# Shaping a minibinder against the LeuA allosteric domain

This site asks a binder to solve two chemical problems at once: covering valines and leucines on an exposed sheet, and accommodating the arginines, histidines and backbone polar groups around them. The target is an allosteric (dimerisation) domain-containing protein of 2-isopropylmalate synthase LeuA, from the Terrabacteria group.

Target sequence: MGMMARLRVAGVRVERTPGRVAVSVNLLHNDTMLSARVERPAGESAGVQVAAEAAVEAVRKAAAPGTAFTLQRASSHLVSAGPAVVAHIVVETPRGQEHLVGSALGRGGPLEDAAVAAVVDAVDRRLAWLLRR

Starting minibinder, 73 residues: DRYVPSPEEFQRHLRRLVERAGRGVSPEEWQRRVREMGEAYDAVADAAYSDDPGAEERYRRAYRRYREVVRRN

All structures here are computed, and each change's effect on binding is likewise calculated rather than measured. Every round modifies the best design so far. The binder positions discussed are all below 50, and the target positions are all above 70.

## Helix 1 and the far end of helix 2

Round 1 introduces R15E+Y49E, which comes out ahead in the prediction. On binder helix 1, R15 sits close to the like charge of target R73, whereas glutamate forms a salt bridge with it. On helix 2, Y49 rests against target G96, and its replacement hydrogen bonds to the Q97 backbone. Binder D42 also gains a bond to the H99 backbone, while Q31 leaves L105. Turning repulsion into attraction is a plausible benefit, though this round cannot separate the substitutions. Both carry forward.

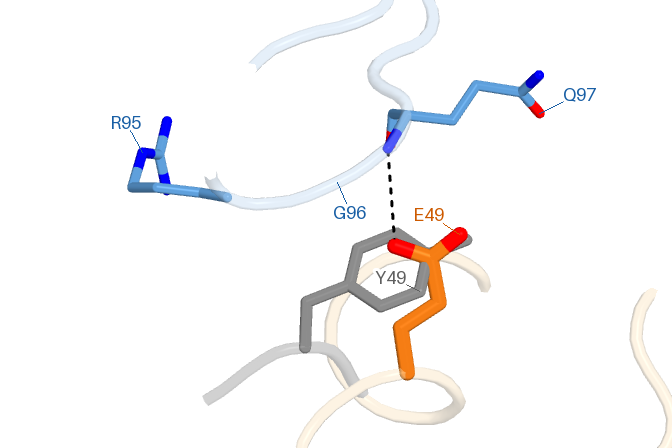
Y49E beside target R95, G96 and Q97, with the old side chain in gray, the new one in orange and target residues in blue. Each close-up shows one of several predicted models, with close polar atoms joined by dashes; the text goes by what most predictions agree on, which may be fewer bonds.

## The face of the sheet

Round 2 tries W30L, and the modelled interface deteriorates sharply. The helix 2 tryptophan spreads across target V79, A84, V86, S103 and L105, a mostly nonpolar patch suited to a broad ring. With leucine, the binder cannot be placed reliably. Reduced coverage may be responsible, at least in this sequence background.

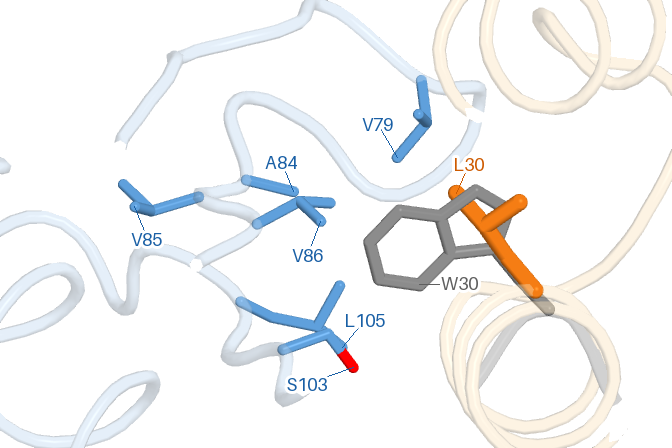
W30L overlaid on the earlier design's pose, with target V79, A84, V85, V86, S103 and L105.

In round 3, F10L is predicted to weaken binding greatly. F10, on helix 1, lies against target H88 and V101, and the variant has no dependable binding orientation. Leucine remains hydrophobic, so the size and flat face of phenylalanine probably matter here.

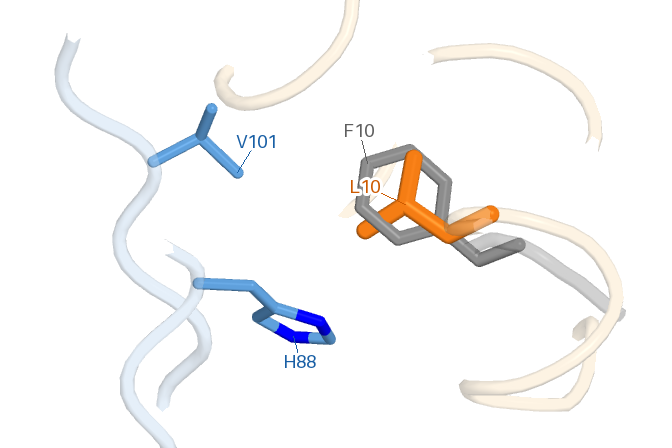
F10L superimposed on the earlier design's pose, next to target H88 and V101.

Round 4 combines P7N+W30V and falls far behind in the prediction. Binder P7 contacts target H99 from the start of helix 1, and asparagine is more polar and less rigid. Valine, meanwhile, has little of tryptophan's reach across the sheet and is less suited to a helix. No trustworthy complex emerges, and either substitution could contribute.

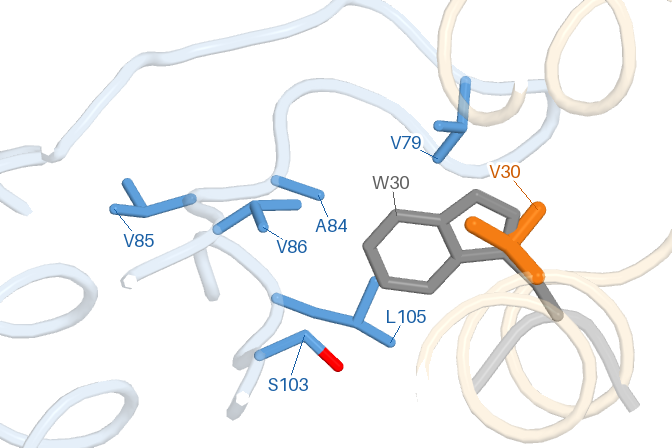
W30V with target V79, A84, V85, V86, S103 and L105.

E15Q+D42F, in round 5, underperforms badly in silico. Glutamine removes the charge that pairs with target R73. Phenylalanine replaces a helix 2 aspartate that forms a salt bridge with R126 and hydrogen bonds to the H99 backbone. Stripping acids from beside these arginines is plausibly costly, but the variant's placement is too uncertain to describe new contacts.

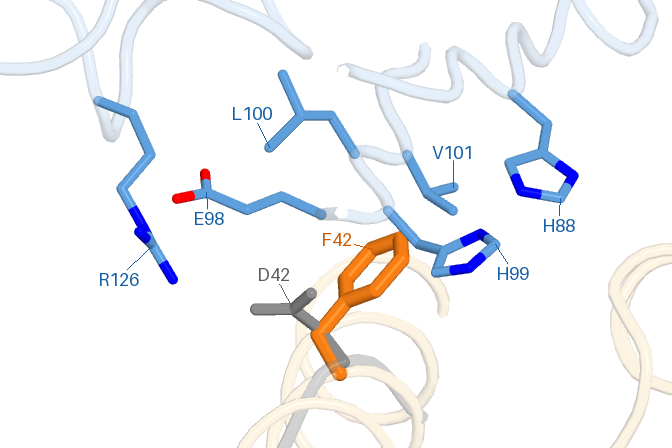
D42F laid onto the earlier design's pose, among target H88, E98, H99, L100, V101 and R126.

Round 6 brings W30N+Q31T, predicted to bind far more weakly. Asparagine puts a small polar group where tryptophan covers nonpolar surface. Next door, binder Q31 hydrogen bonds to both the side chain and backbone of target S103, which a shorter threonine may struggle to reach. The model settles on no convincing arrangement, and the round 1 design remains the best so far.

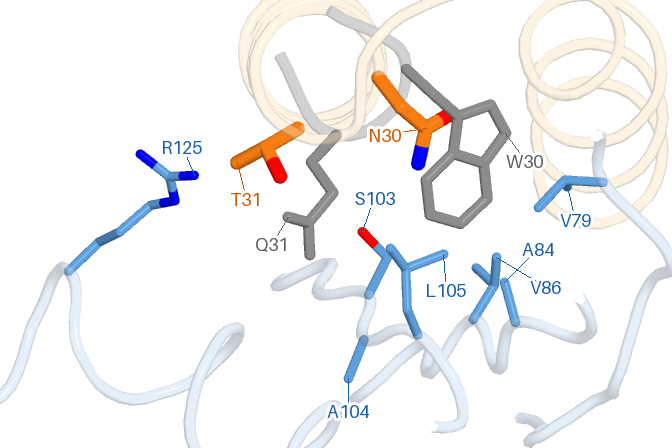
W30N+Q31T near target V79, A84, V86, S103, A104, L105 and R125.

## The middle of the two helices

Round 7 makes the substitution E39D, which is predicted to strengthen binding substantially. This helix 2 position forms a salt bridge with target R125 both before and after losing a methylene group. Elsewhere, binder P7 leaves H99, P27 leaves A81, and the V25 backbone loses its hydrogen bond to S80. These contacts do not explain so large a gain. D39 carries forward alongside E15 and E49.

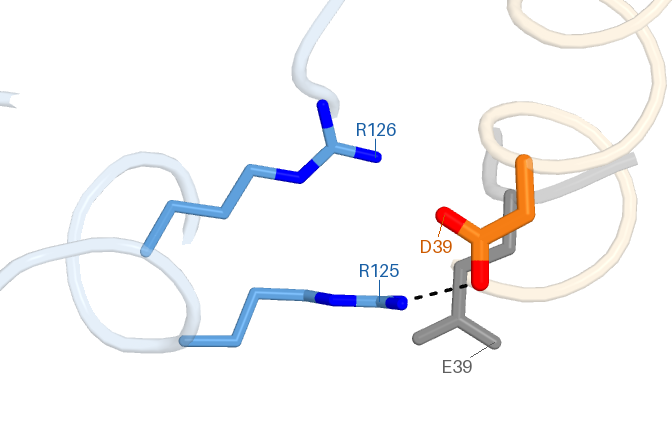
E39D beside target R125 and R126.

With Y41E+D42P in round 8, the modelled interface deteriorates. Glutamate at 41 preserves the tyrosine's contact with target H99 and adds a hydrogen bond to its backbone. Proline at 42, however, only grazes E98, H99 and R126, giving up aspartate's hydrogen bond and salt bridge. Binder P5 and P7 gain contacts, while G22 releases S80 and E15 leaves H77. Proline lacks the amide hydrogen that a helix relies on and may disturb helix 2, though its effect is not isolated.

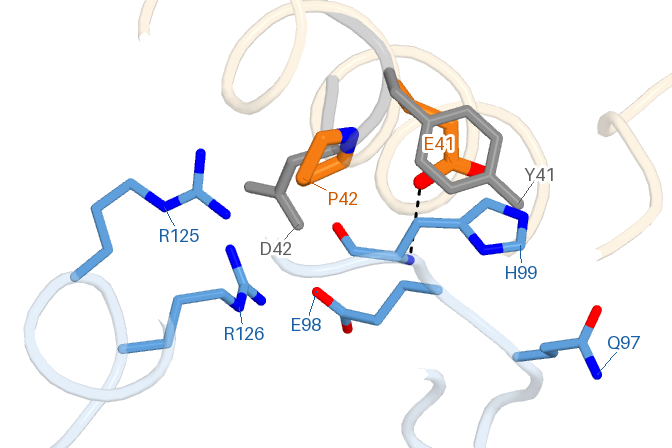
Y41E+D42P with the old binder laid onto the new pose, showing target Q97, E98, H99, R125 and R126.

Round 9 tests L14F, which comes out behind in the prediction. Either side chain reaches from helix 1 to target V86 and V101. With phenylalanine, hydrogen bonding to target S80 passes from binder G22 to V25, while P27 meets A81 and V34 meets V86. The ring finds no new partner of its own, so leucine may simply fit this space better.

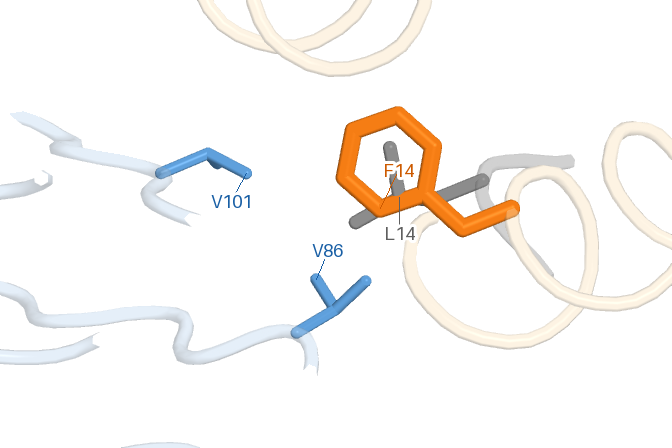
L14F against target V86 and V101.

D39R, in round 10, leaves predicted binding about the same. Arginine gives up the salt bridge to target R125 and finds no lasting partner, and binder D42 loses its bridge to R126. Tolerance of a charge reversal suggests that the gain in round 7 is not simply about pairing with R125. The best design so far keeps D39.

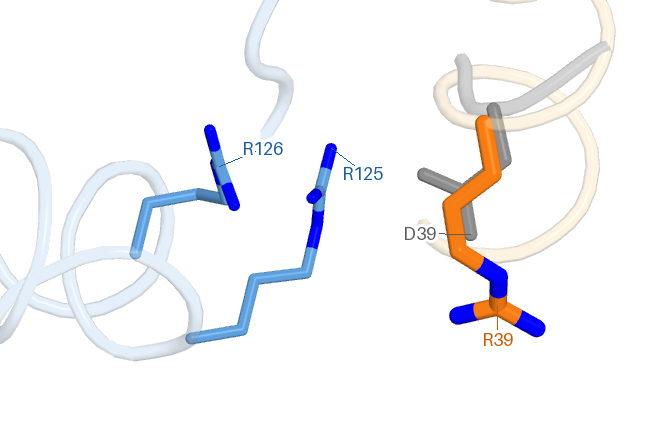
D39R near target R125 and R126.

## Polar edges and the connecting loop

Round 11 pairs Q11E+P27Q and is predicted to bind more weakly. On helix 1, Q11 leans on target R73 and hydrogen bonds to S75. Glutamate stays against R73 but contacts and hydrogen bonds to H88 instead of S75. Early in helix 2, both proline and glutamine at 27 touch L105. The changed hydrogen bond or the loss of proline's rigidity could matter, but the contacts do not settle it.

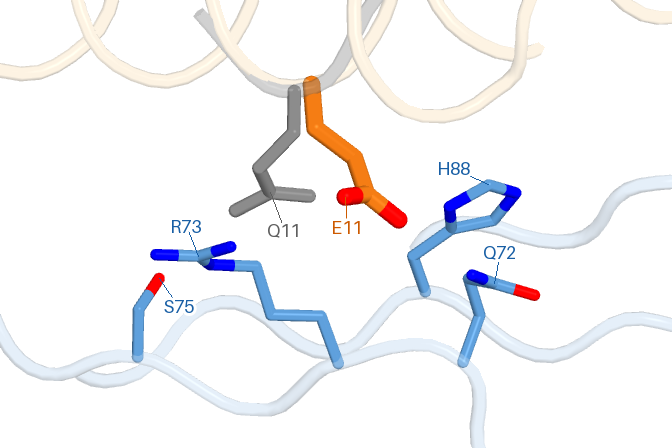
Q11E with target Q72, R73, S75 and H88.

In round 12, Q11D+G22V comes out roughly level in the prediction. Aspartate makes the same switch from target S75 to H88 that glutamate does, again without a salt bridge to R73. In the binder's connecting loop, valine adds contact with V79 and keeps a backbone hydrogen bond to S80, but loses glycine's backbone-to-backbone pairing. The substitutions may be individually neutral or may offset each other, and neither is kept.

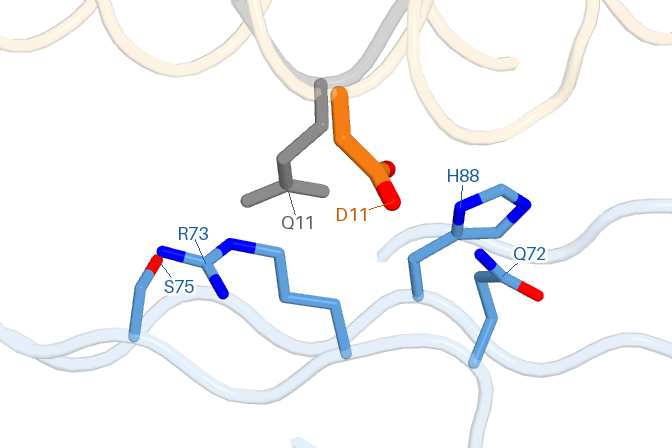
Q11D with target Q72, R73, S75 and H88.

Round 13 uses E19L+Q31L, and the modelled interface deteriorates severely. E19, on helix 1, only brushes target H77, whereas Q31 makes hydrogen bonds to S103 that a leucine side chain cannot supply. That makes position 31 a reasonable suspect, but with both changed and no reliable complex to inspect, the cause stays open.

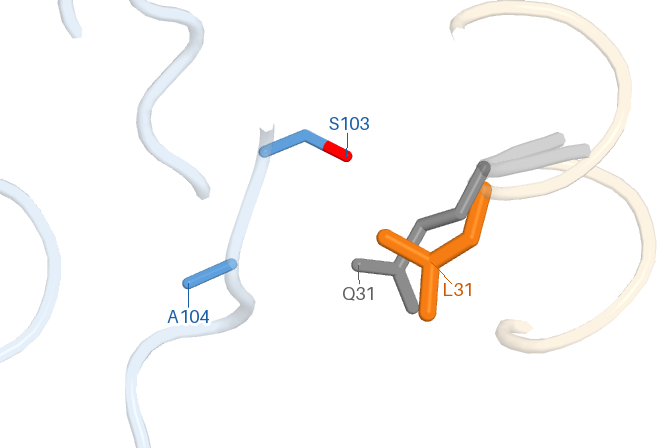
Q31L beside target S103 and A104.

G22S+A45L underperforms in silico in round 14. Serine touches target V79 but loses glycine's backbone bonds to S80, which now bonds to binder V25. On helix 2, leucine turns alanine's glancing approach to H99 into full contact. Binder P7 and P27 also gain contacts, while L14 leaves V86 and E15 leaves H77. The added bulk may improve local packing at the expense of how helix 1 sits.

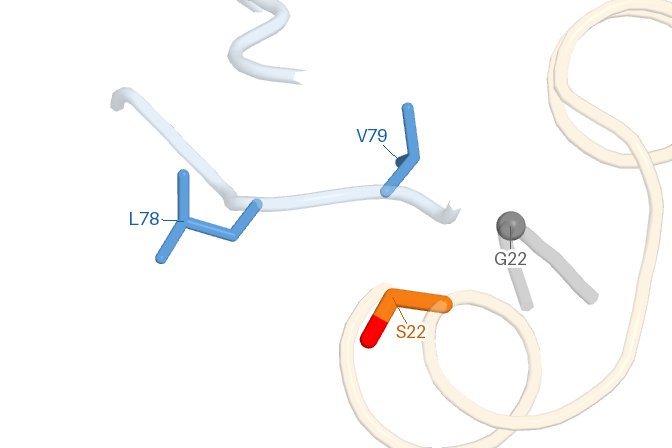
G22S next to target L78 and V79.

## Aromatic contacts and the arginine rim

Round 15 applies F10L+R35Y, predicted to weaken binding markedly. Leucine at 10 retains target H88 but no longer reaches V101. On helix 2, R35 forms a salt bridge with D121 while lying against the like-charged R125. Tyrosine instead hydrogen bonds to D121 and S103 and rests on G102 and R125. Among other shifts, binder L14 loses V86. Since F10L alone fares badly in round 3, it is the likelier cause, and the value of Y35 remains unknown.

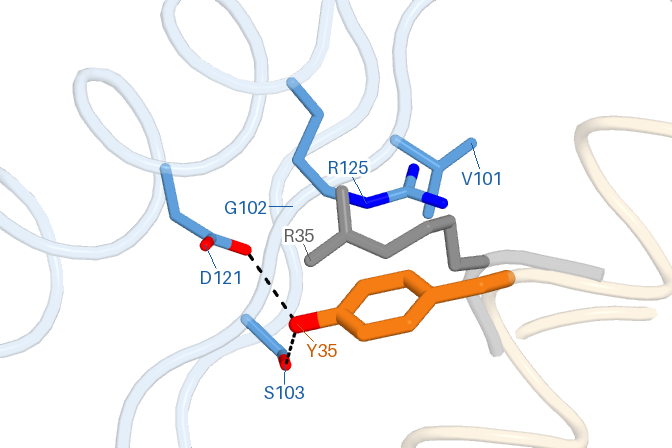
R35Y among target V101, G102, S103, D121 and R125.

Round 16 makes E15R, which comes out far behind in the prediction. The salt bridge with target R73 becomes a close approach between positive charges, and contact with H77 disappears, although binder P27 regains A81. This isolates one of the round 1 positions and supports the inference that complementing R73 matters.

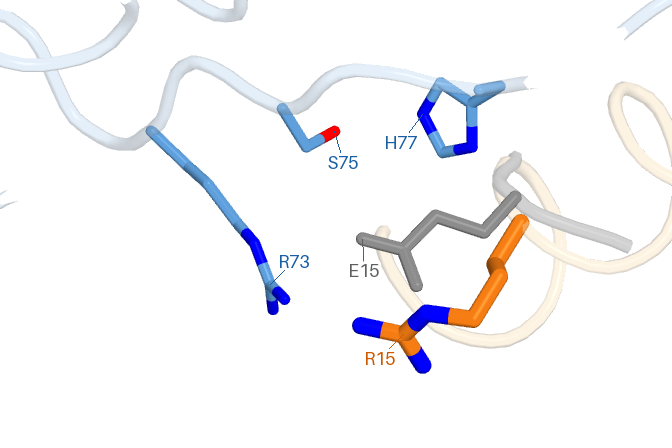
E15R with target R73, S75 and H77.

In round 17, W30L+E49Y outperforms the best design so far in silico. Leucine keeps only target V79 from the tryptophan's patch of V79, A84, S103 and L105. At the other end of helix 2, E49 scarcely reaches Q97, whereas tyrosine lies along R95, G96 and E98 and hydrogen bonds to the Q97 backbone. The whole binder shifts: the P5 backbone bonds to H99 and P7 settles against V90 and Q97, while G22 releases S80 and E15 leaves H77.

W30L alone fares very poorly in round 2, but here it has both Y49 and D39 for company. The shifted pose may depend less on a large residue at 30, though neither substitution can take sole credit. Both carry forward.

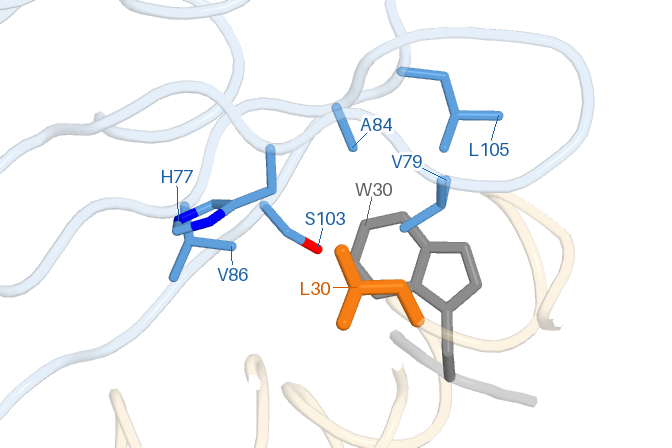
W30L with target H77, V79, A84, V86, S103 and L105.

Round 18 tries E15R+D39R, predicted to bind much more weakly. Acids paired with target R73 and R125 both become positively charged, and no credible docking arrangement results. In their separate rounds E15R is very costly and D39R about neutral, so position 15 probably dominates, although the background has since changed.

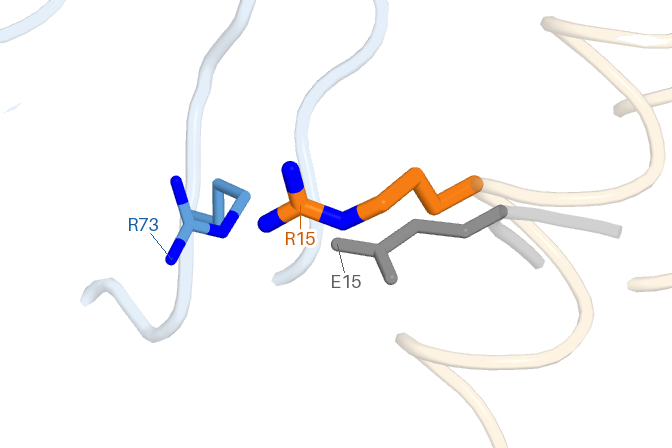
E15R overlaid on the earlier design's pose, beside target R73.

## The interface as a whole

The best design overall comes from round 17 and differs from the start by R15E+W30L+E39D, with position 49 back at tyrosine. It is predicted to bind far more tightly than the starting design, and its interface is modelled with confidence.

Final sequence: DRYVPSPEEFQRHLERLVERAGRGVSPEELQRRVREMGDAYDAVADAAYSDDPGAEERYRRAYRRYREVVRRN

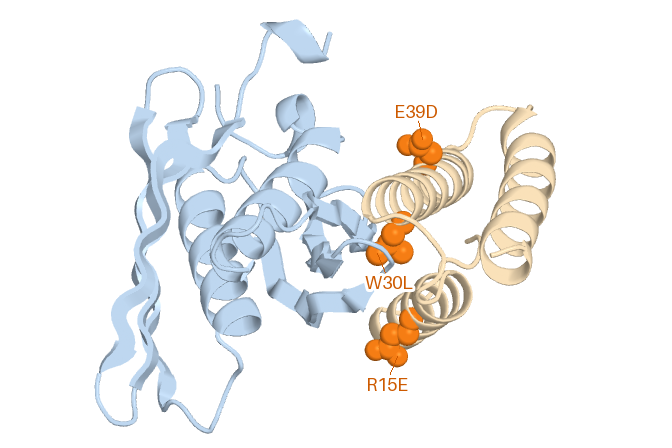
The whole final complex, with the target in pale blue, the binder in pale orange and side chains that differ from the start as orange spheres.

On binder helix 1, the predictions favor an acid at 15 facing target R73, phenylalanine at 10 over H88 and V101, and leucine rather than phenylalanine at 14 against V86 and V101. Single substitutions support each preference.

On helix 2, they favor aspartate over glutamate at 39, although arginine's tolerance there argues against a simple charge explanation. In the final model, binder D42 and D46 pair with the target arginines R95, R125 and R126, while Y49 covers the stretch from R95 to E98. Position 30 is best kept hydrophobic, with its size depending on context: tryptophan is favored alongside E39 and E49, while leucine works with D39 and Y49. The connecting loop offers its backbone to target S80, through R23 and V25 in the final pose.

The predictions argue most clearly against arginine at 15 and leucine at 10. Paired substitutions also suggest caution about putting proline or phenylalanine at 42, replacing Q31, or adding bulk at 22 and 45 together.